A protein surface that mixes hydrocarbon with charged and hydrogen-bonding groups poses a double problem: a binder must cover the nonpolar parts while compensating any polar group that it strips of water. The site here, a set of helices and adjoining loops on a bacterial proteasome alpha subunit, was such a surface.

The target sequence was: MTFPGYVPPSEWKADRSKFVSDSIRDGDDAVVVARCAEGIALVARQHGADLPKGMRSVAEIHDRLAFAAVGPFHEAEGLRVAGIRYADLHAYAYDRLDVTGRSLASMYSQIIGKVFSRPDIKPYEVQVAVAELGLVPSEDRLYTIDFDGSVCAGTGPVLLGATNERSLELPNDATISGVVRAAGPVLDAELTDLEVGLLDRHASTRRHFRRLDATTIVEADRDES

The starting design, a helical minibinder of 63 residues, was: PSPEQKKKDAVLEGKTLDEIGIMMQKLAIAPKTEEEKKQYAENMETENRLLSIMVKIIIRAEQ

Folding the sequences together gives this model.
């Protein structure tokens, strides 16, 4: 028995949570995920200077599922690949319709939570969002998986990482252009620094995810109005 | 993956999530020397394999 090495769970979990929260804030990654008229938008501030062009904060997981994360690149990338693997193996073993946002979020919760609950192991220093485009708009769901594995589910806008605000205000019936315009100030980023993905409700193929250019979206809306 | 790697993966698929998690964390040691930096790259590849194993264990438990 060594009391110098023993820390009660309530104490070491609080210290661990603060350490990870500070790490995420210092990493300067930020993401907004929000429902819009066109589907579900995922908007990220691109990582700082010197990151390779191929590095992405927002990615497709499955036909109607998308992923976003903040945190160290190798941890986020591993979780992205794990999500794709989960979706592929699950769809192969069952039915493609059985791959849901809830099941994907549960998988992330189990992985991240197991690591966090062991005080002698470095935790994942990440926050994850899963977007699920419903067959109808009322079935859209947004999930967050925090660094302790806790899951929140809902339909309101989701913010991850080092954002300027704790919430995002959007008009009813916001378009993707409206989401991108609102996200810029919250992410403290210019349009040219934003990564934009969309789970497109009106996709012509089974795969709903597509990448968009923030400047093009906003400029197209100005011309229309 | 090689046939040898597939056999190793099969053994790992019999382990618990906790056991795999411990194996993963042992690989994330910050490198100091050039030999350790080379080893770190191999360790990250191994960590990604272990994560994939955890995914398979989770899917199996759902069945």

All structures were computed, so every effect on binding is a prediction rather than a measurement. At the start, binder helix 3 lay along the target from His74 to His90, while helix 2 met target Lys114, Arg118 and Ile121. Each new design was made from, and compared with, the best so far, called the incumbent.

The first change, D18T, replaced a helix 2 aspartate that formed a salt bridge with target Lys114. Predicted binding was essentially unchanged, and the aspartate stayed. The threonine rested against target Arg118 instead, suggesting that the bridge was dispensable or that the new contact offset its loss.

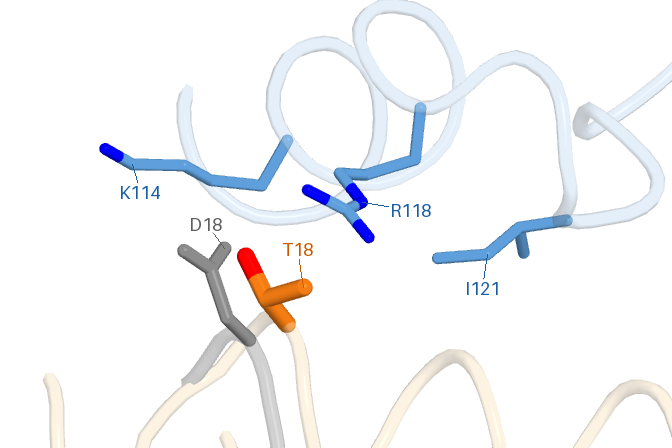
D18T, with the old side chain in gray, the new one in orange, and target Lys114, Arg118 and Ile121 in blue. In every panel, a dashed line is a polar contact in that particular model; a bond that most other predictions lack is treated as absent in the text.

I53T altered a helix 3 isoleucine with no consistent target contact. The design was disfavored by the calculation, which could no longer place the binder reliably. Interface contacts did not explain this, although threonine may have weakened the helix or its internal packing.

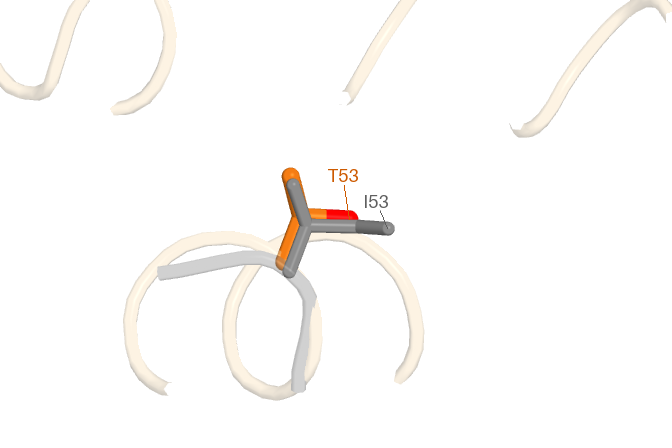
I53T, with no target residue near enough to draw.

I58L exchanged isomers at a helix 3 position that touched target Met107, Gln110 and Ile111. Predicted binding was reduced, and no dependable binding mode emerged. Since both side chains are similarly hydrophobic, the position of the branch probably mattered to the fit.

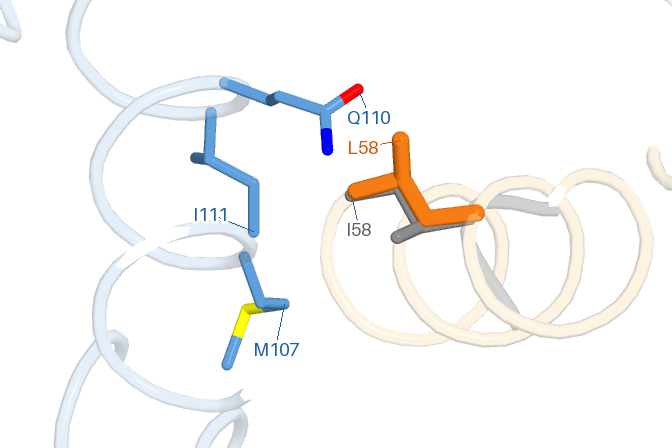
I58L beside target Met107, Gln110 and Ile111.

In helix 3, S52D replaced a serine hydrogen-bonded to target Arg85. The change was predicted to be tolerated but was not adopted. The aspartate formed a salt bridge with that arginine, and binder Ala28 reached target Lys122. However, binder Lys56 now lay near the same arginine, and repulsion may have cancelled the gains.

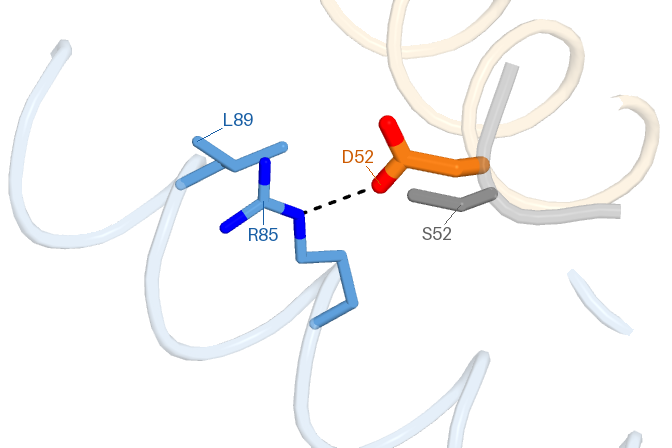
S52D with target Arg85 and Leu89.

V11A shortened a helix 1 valine that had no regular partner on the target. The modelled interface held about level, so the incumbent remained. The alanine was likewise unengaged, and a hydrogen bond appearing between binder Gln63 and target Tyr94 brought no evident benefit.

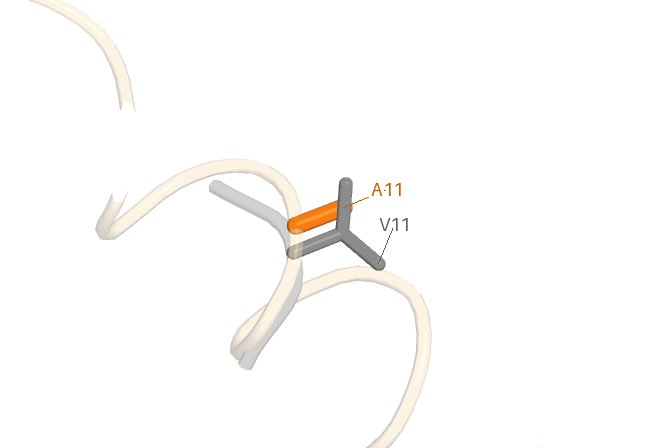
V11A, with no target residue within drawing range.

I59Q put an amide in place of a helix 3 isoleucine lying against target Tyr86 and Leu89. It was predicted to impair binding. The binder's placement became uncertain, plausibly because glutamine is costly to dehydrate against an aromatic ring and a leucine.

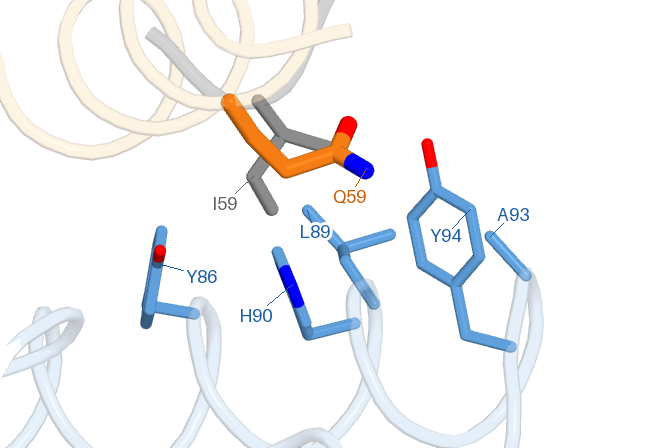
I59Q near target Tyr86, Leu89, His90 and Tyr94.

The next design combined Q25E and Y40W. Binder Gln25, in helix 2, touched target Ile121, whereas Tyr40, in helix 3, had no persistent contact. The pair was predicted to be damaging. No trustworthy complex resulted, and this design alone could not assign the loss to either change.

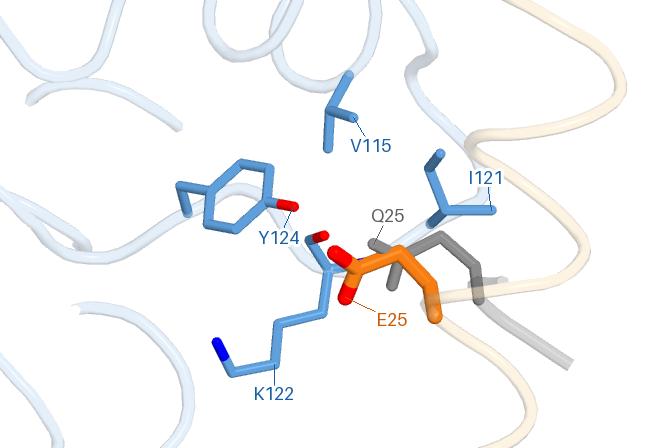
Q25E, from the paired changes, with target Val115, Ile121, Lys122 and Tyr124.

L51H, still on the starting sequence, replaced a helix 3 leucine that contacted target Gly78, Ala82 and Ile111. The modelled interface improved greatly, and this design became the incumbent. The histidine kept the contact with Gly78 and both touched and hydrogen-bonded to target Tyr124. Its ring probably suited the site by combining a flat packing surface with a partner for the tyrosine hydroxyl. Among other shifts, binder Asp18 gained a salt bridge to target Arg118, while binder Ser52 lost its hydrogen bond to target Arg85.

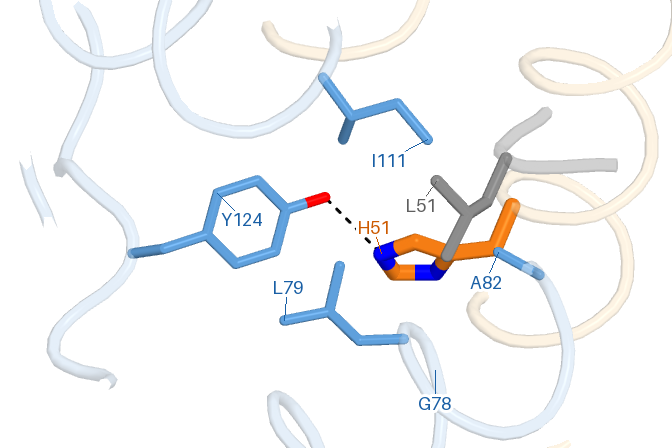
L51H among target Gly78, Leu79, Ala82, Ile111 and Tyr124.

Q25E was then made alone, at a glutamine that now lay against target Ile121 and Lys122. Predicted binding was sharply reduced, leaving no well-defined arrangement of the two chains. Glutamate has nearly the same shape, so the likely causes were its charge and its lack of a side-chain hydrogen-bond donor. The neighboring lysine apparently did not compensate.

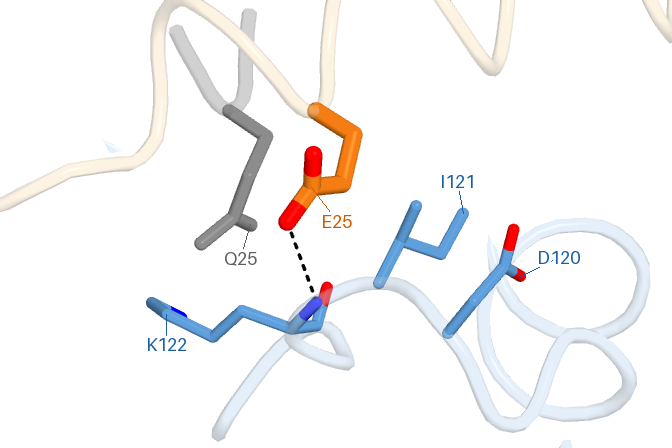
Q25E beside target Asp120, Ile121 and Lys122.

Y40W, also alone, enlarged a binder ring that only grazed target Phe73 and His74. The calculation was indifferent, and the change was set aside. Tryptophan made the same marginal contacts, presumably burying little extra surface.

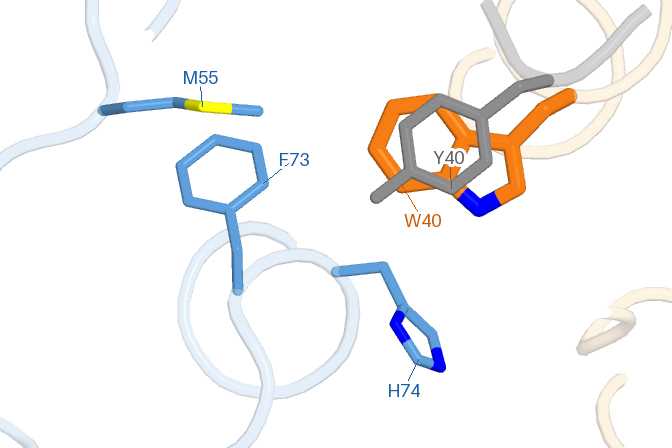
Y40W with target Met55, Phe73 and His74.

E47F replaced a helix 3 glutamate that leaned on target His74. The design was strongly disfavored by the calculation and yielded no credible docking geometry. The phenyl ring may have been too bulky, or the histidine may have needed a polar neighbor.

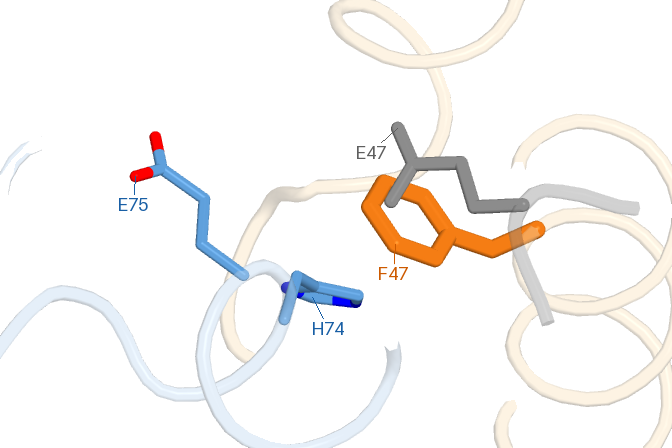
E47F near target His74 and Glu75.

G21F added a side chain in helix 2, where glycine had scarcely reached target Ile121. Predicted binding was improved, and Phe21 joined His51 in the incumbent. The ring lay against target Ile111, Lys114 and Val115, probably covering nonpolar surface that glycine had left open. Binder His51 also gained contact with target Leu79, although binder Asp18 and Ile22 lost their packing against target Lys114 and Ile121, respectively.

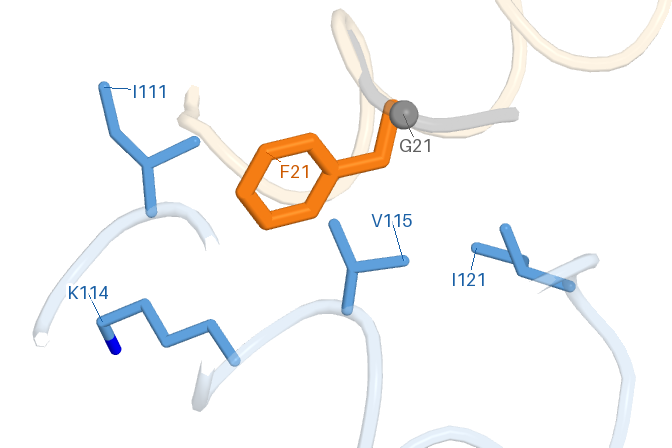
G21F with target Ile111, Lys114, Val115 and Ile121.

I57L changed a helix 3 residue that made no lasting contact with the target. The modelled interface deteriorated. Leucine made none either, but neighboring binder Ile58 lost contact with target Gln110, which suggested an indirect effect through the binder's own packing.

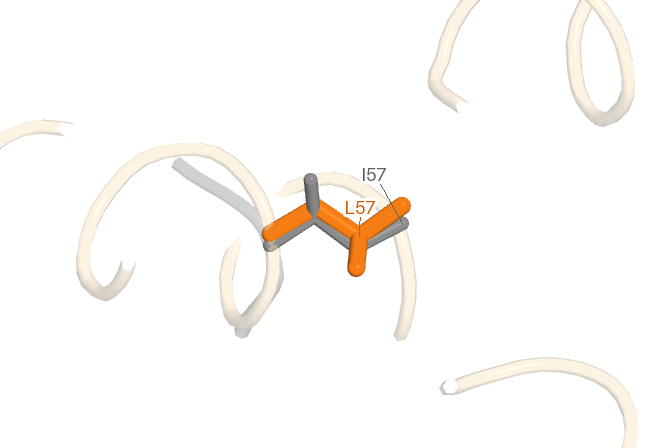
I57L, with no target residue close enough to show.

H51L restored the binder's original leucine, removing a histidine that touched target Gly78, Leu79 and Ala82 and hydrogen-bonded to Tyr124. The reversal was predicted to be severely damaging. Leucine retained only Gly78, and binder Met44 and Asn48 parted from target Phe73 and Val81. This supported the inference that the histidine helped to seat helix 3.

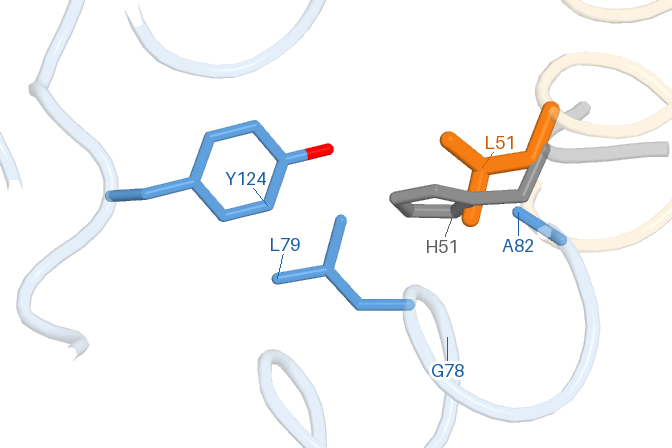
H51L among target Gly78, Leu79, Ala82 and Tyr124.

Y40W and M44L were made together in helix 3, where Tyr40 now touched target His74 and Met44 touched target Phe73 and His74. The design was favored by the calculation, and both changes were carried forward. The new residues kept those contacts, Leu44 added target Glu77, and binder Glu47 again met target His74, while binder Asp18 lost packing against target Arg118. A closer fit around His74 was a plausible cause. Y40W had been neutral in an earlier incumbent, but M44L was never tested alone, so the credit belonged to the pair.

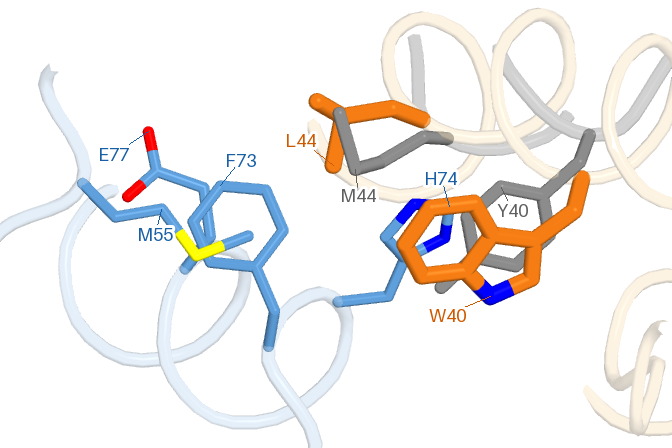
M44L and Y40W with target Met55, Phe73, His74 and Glu77.

Q25E was applied to this incumbent, whose glutamine touched target Ile121 and Lys122 and hydrogen-bonded to the Lys122 backbone. It was predicted to impair binding greatly. Glutamate kept only Ile121, and the contacts just gained by binder Leu44 and Glu47 disappeared. An amide can donate a hydrogen bond to a backbone carbonyl, whereas a carboxylate cannot. Together with the cost of burying charge, this could explain why every design containing Glu25 fared poorly.

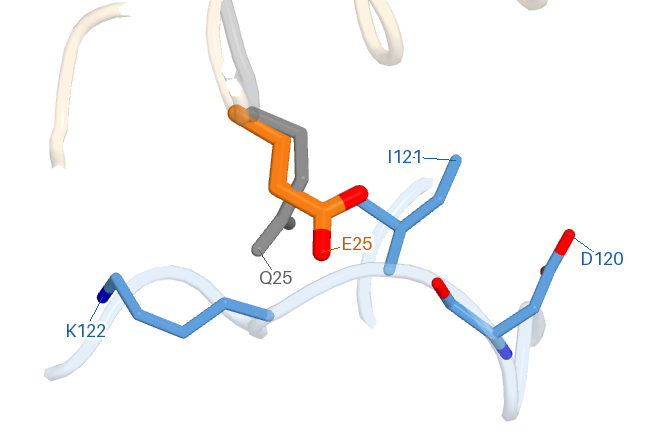
Q25E alongside target Asp120, Ile121 and Lys122.

The best design therefore carried G21F, Y40W, M44L and L51H. Its interface was modelled with confidence, and its predicted binding was greatly improved over the start.

Its sequence was: PSPEQKKKDAVLEGKTLDEIFIMMQKLAIAPKTEEEKKQWAENLETENRLHSIMVKIIIRAEQ

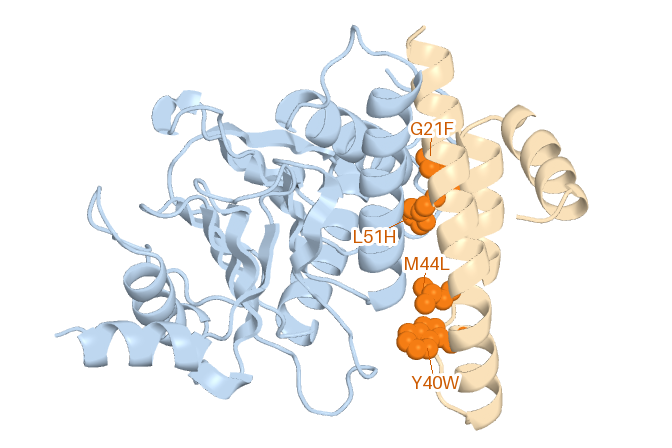
The final complex, with the target in pale blue, the binder in pale orange and the changed side chains as orange spheres.

For this target, the predictions favored nonpolar packing combined with well-placed polar groups. The clearest polar preferences were histidine at binder position 51, bonded to target Tyr124; a neutral amide at 25, facing the target's Lys122 backbone; and glutamate at 47, beside target His74. For packing, they favored phenylalanine at 21 against target Lys114 and Val115, tryptophan and leucine together at 40 and 44 around target His74, and isoleucines at 58 and 59 against target Ile111 and Tyr86, respectively. They disfavored a carboxylate at binder position 25, a phenyl ring at 47, leucine at 51 or 58, and an amide at 59. Even without steady target contacts, binder Ile53 and Ile57 were preferred to the replacements tried.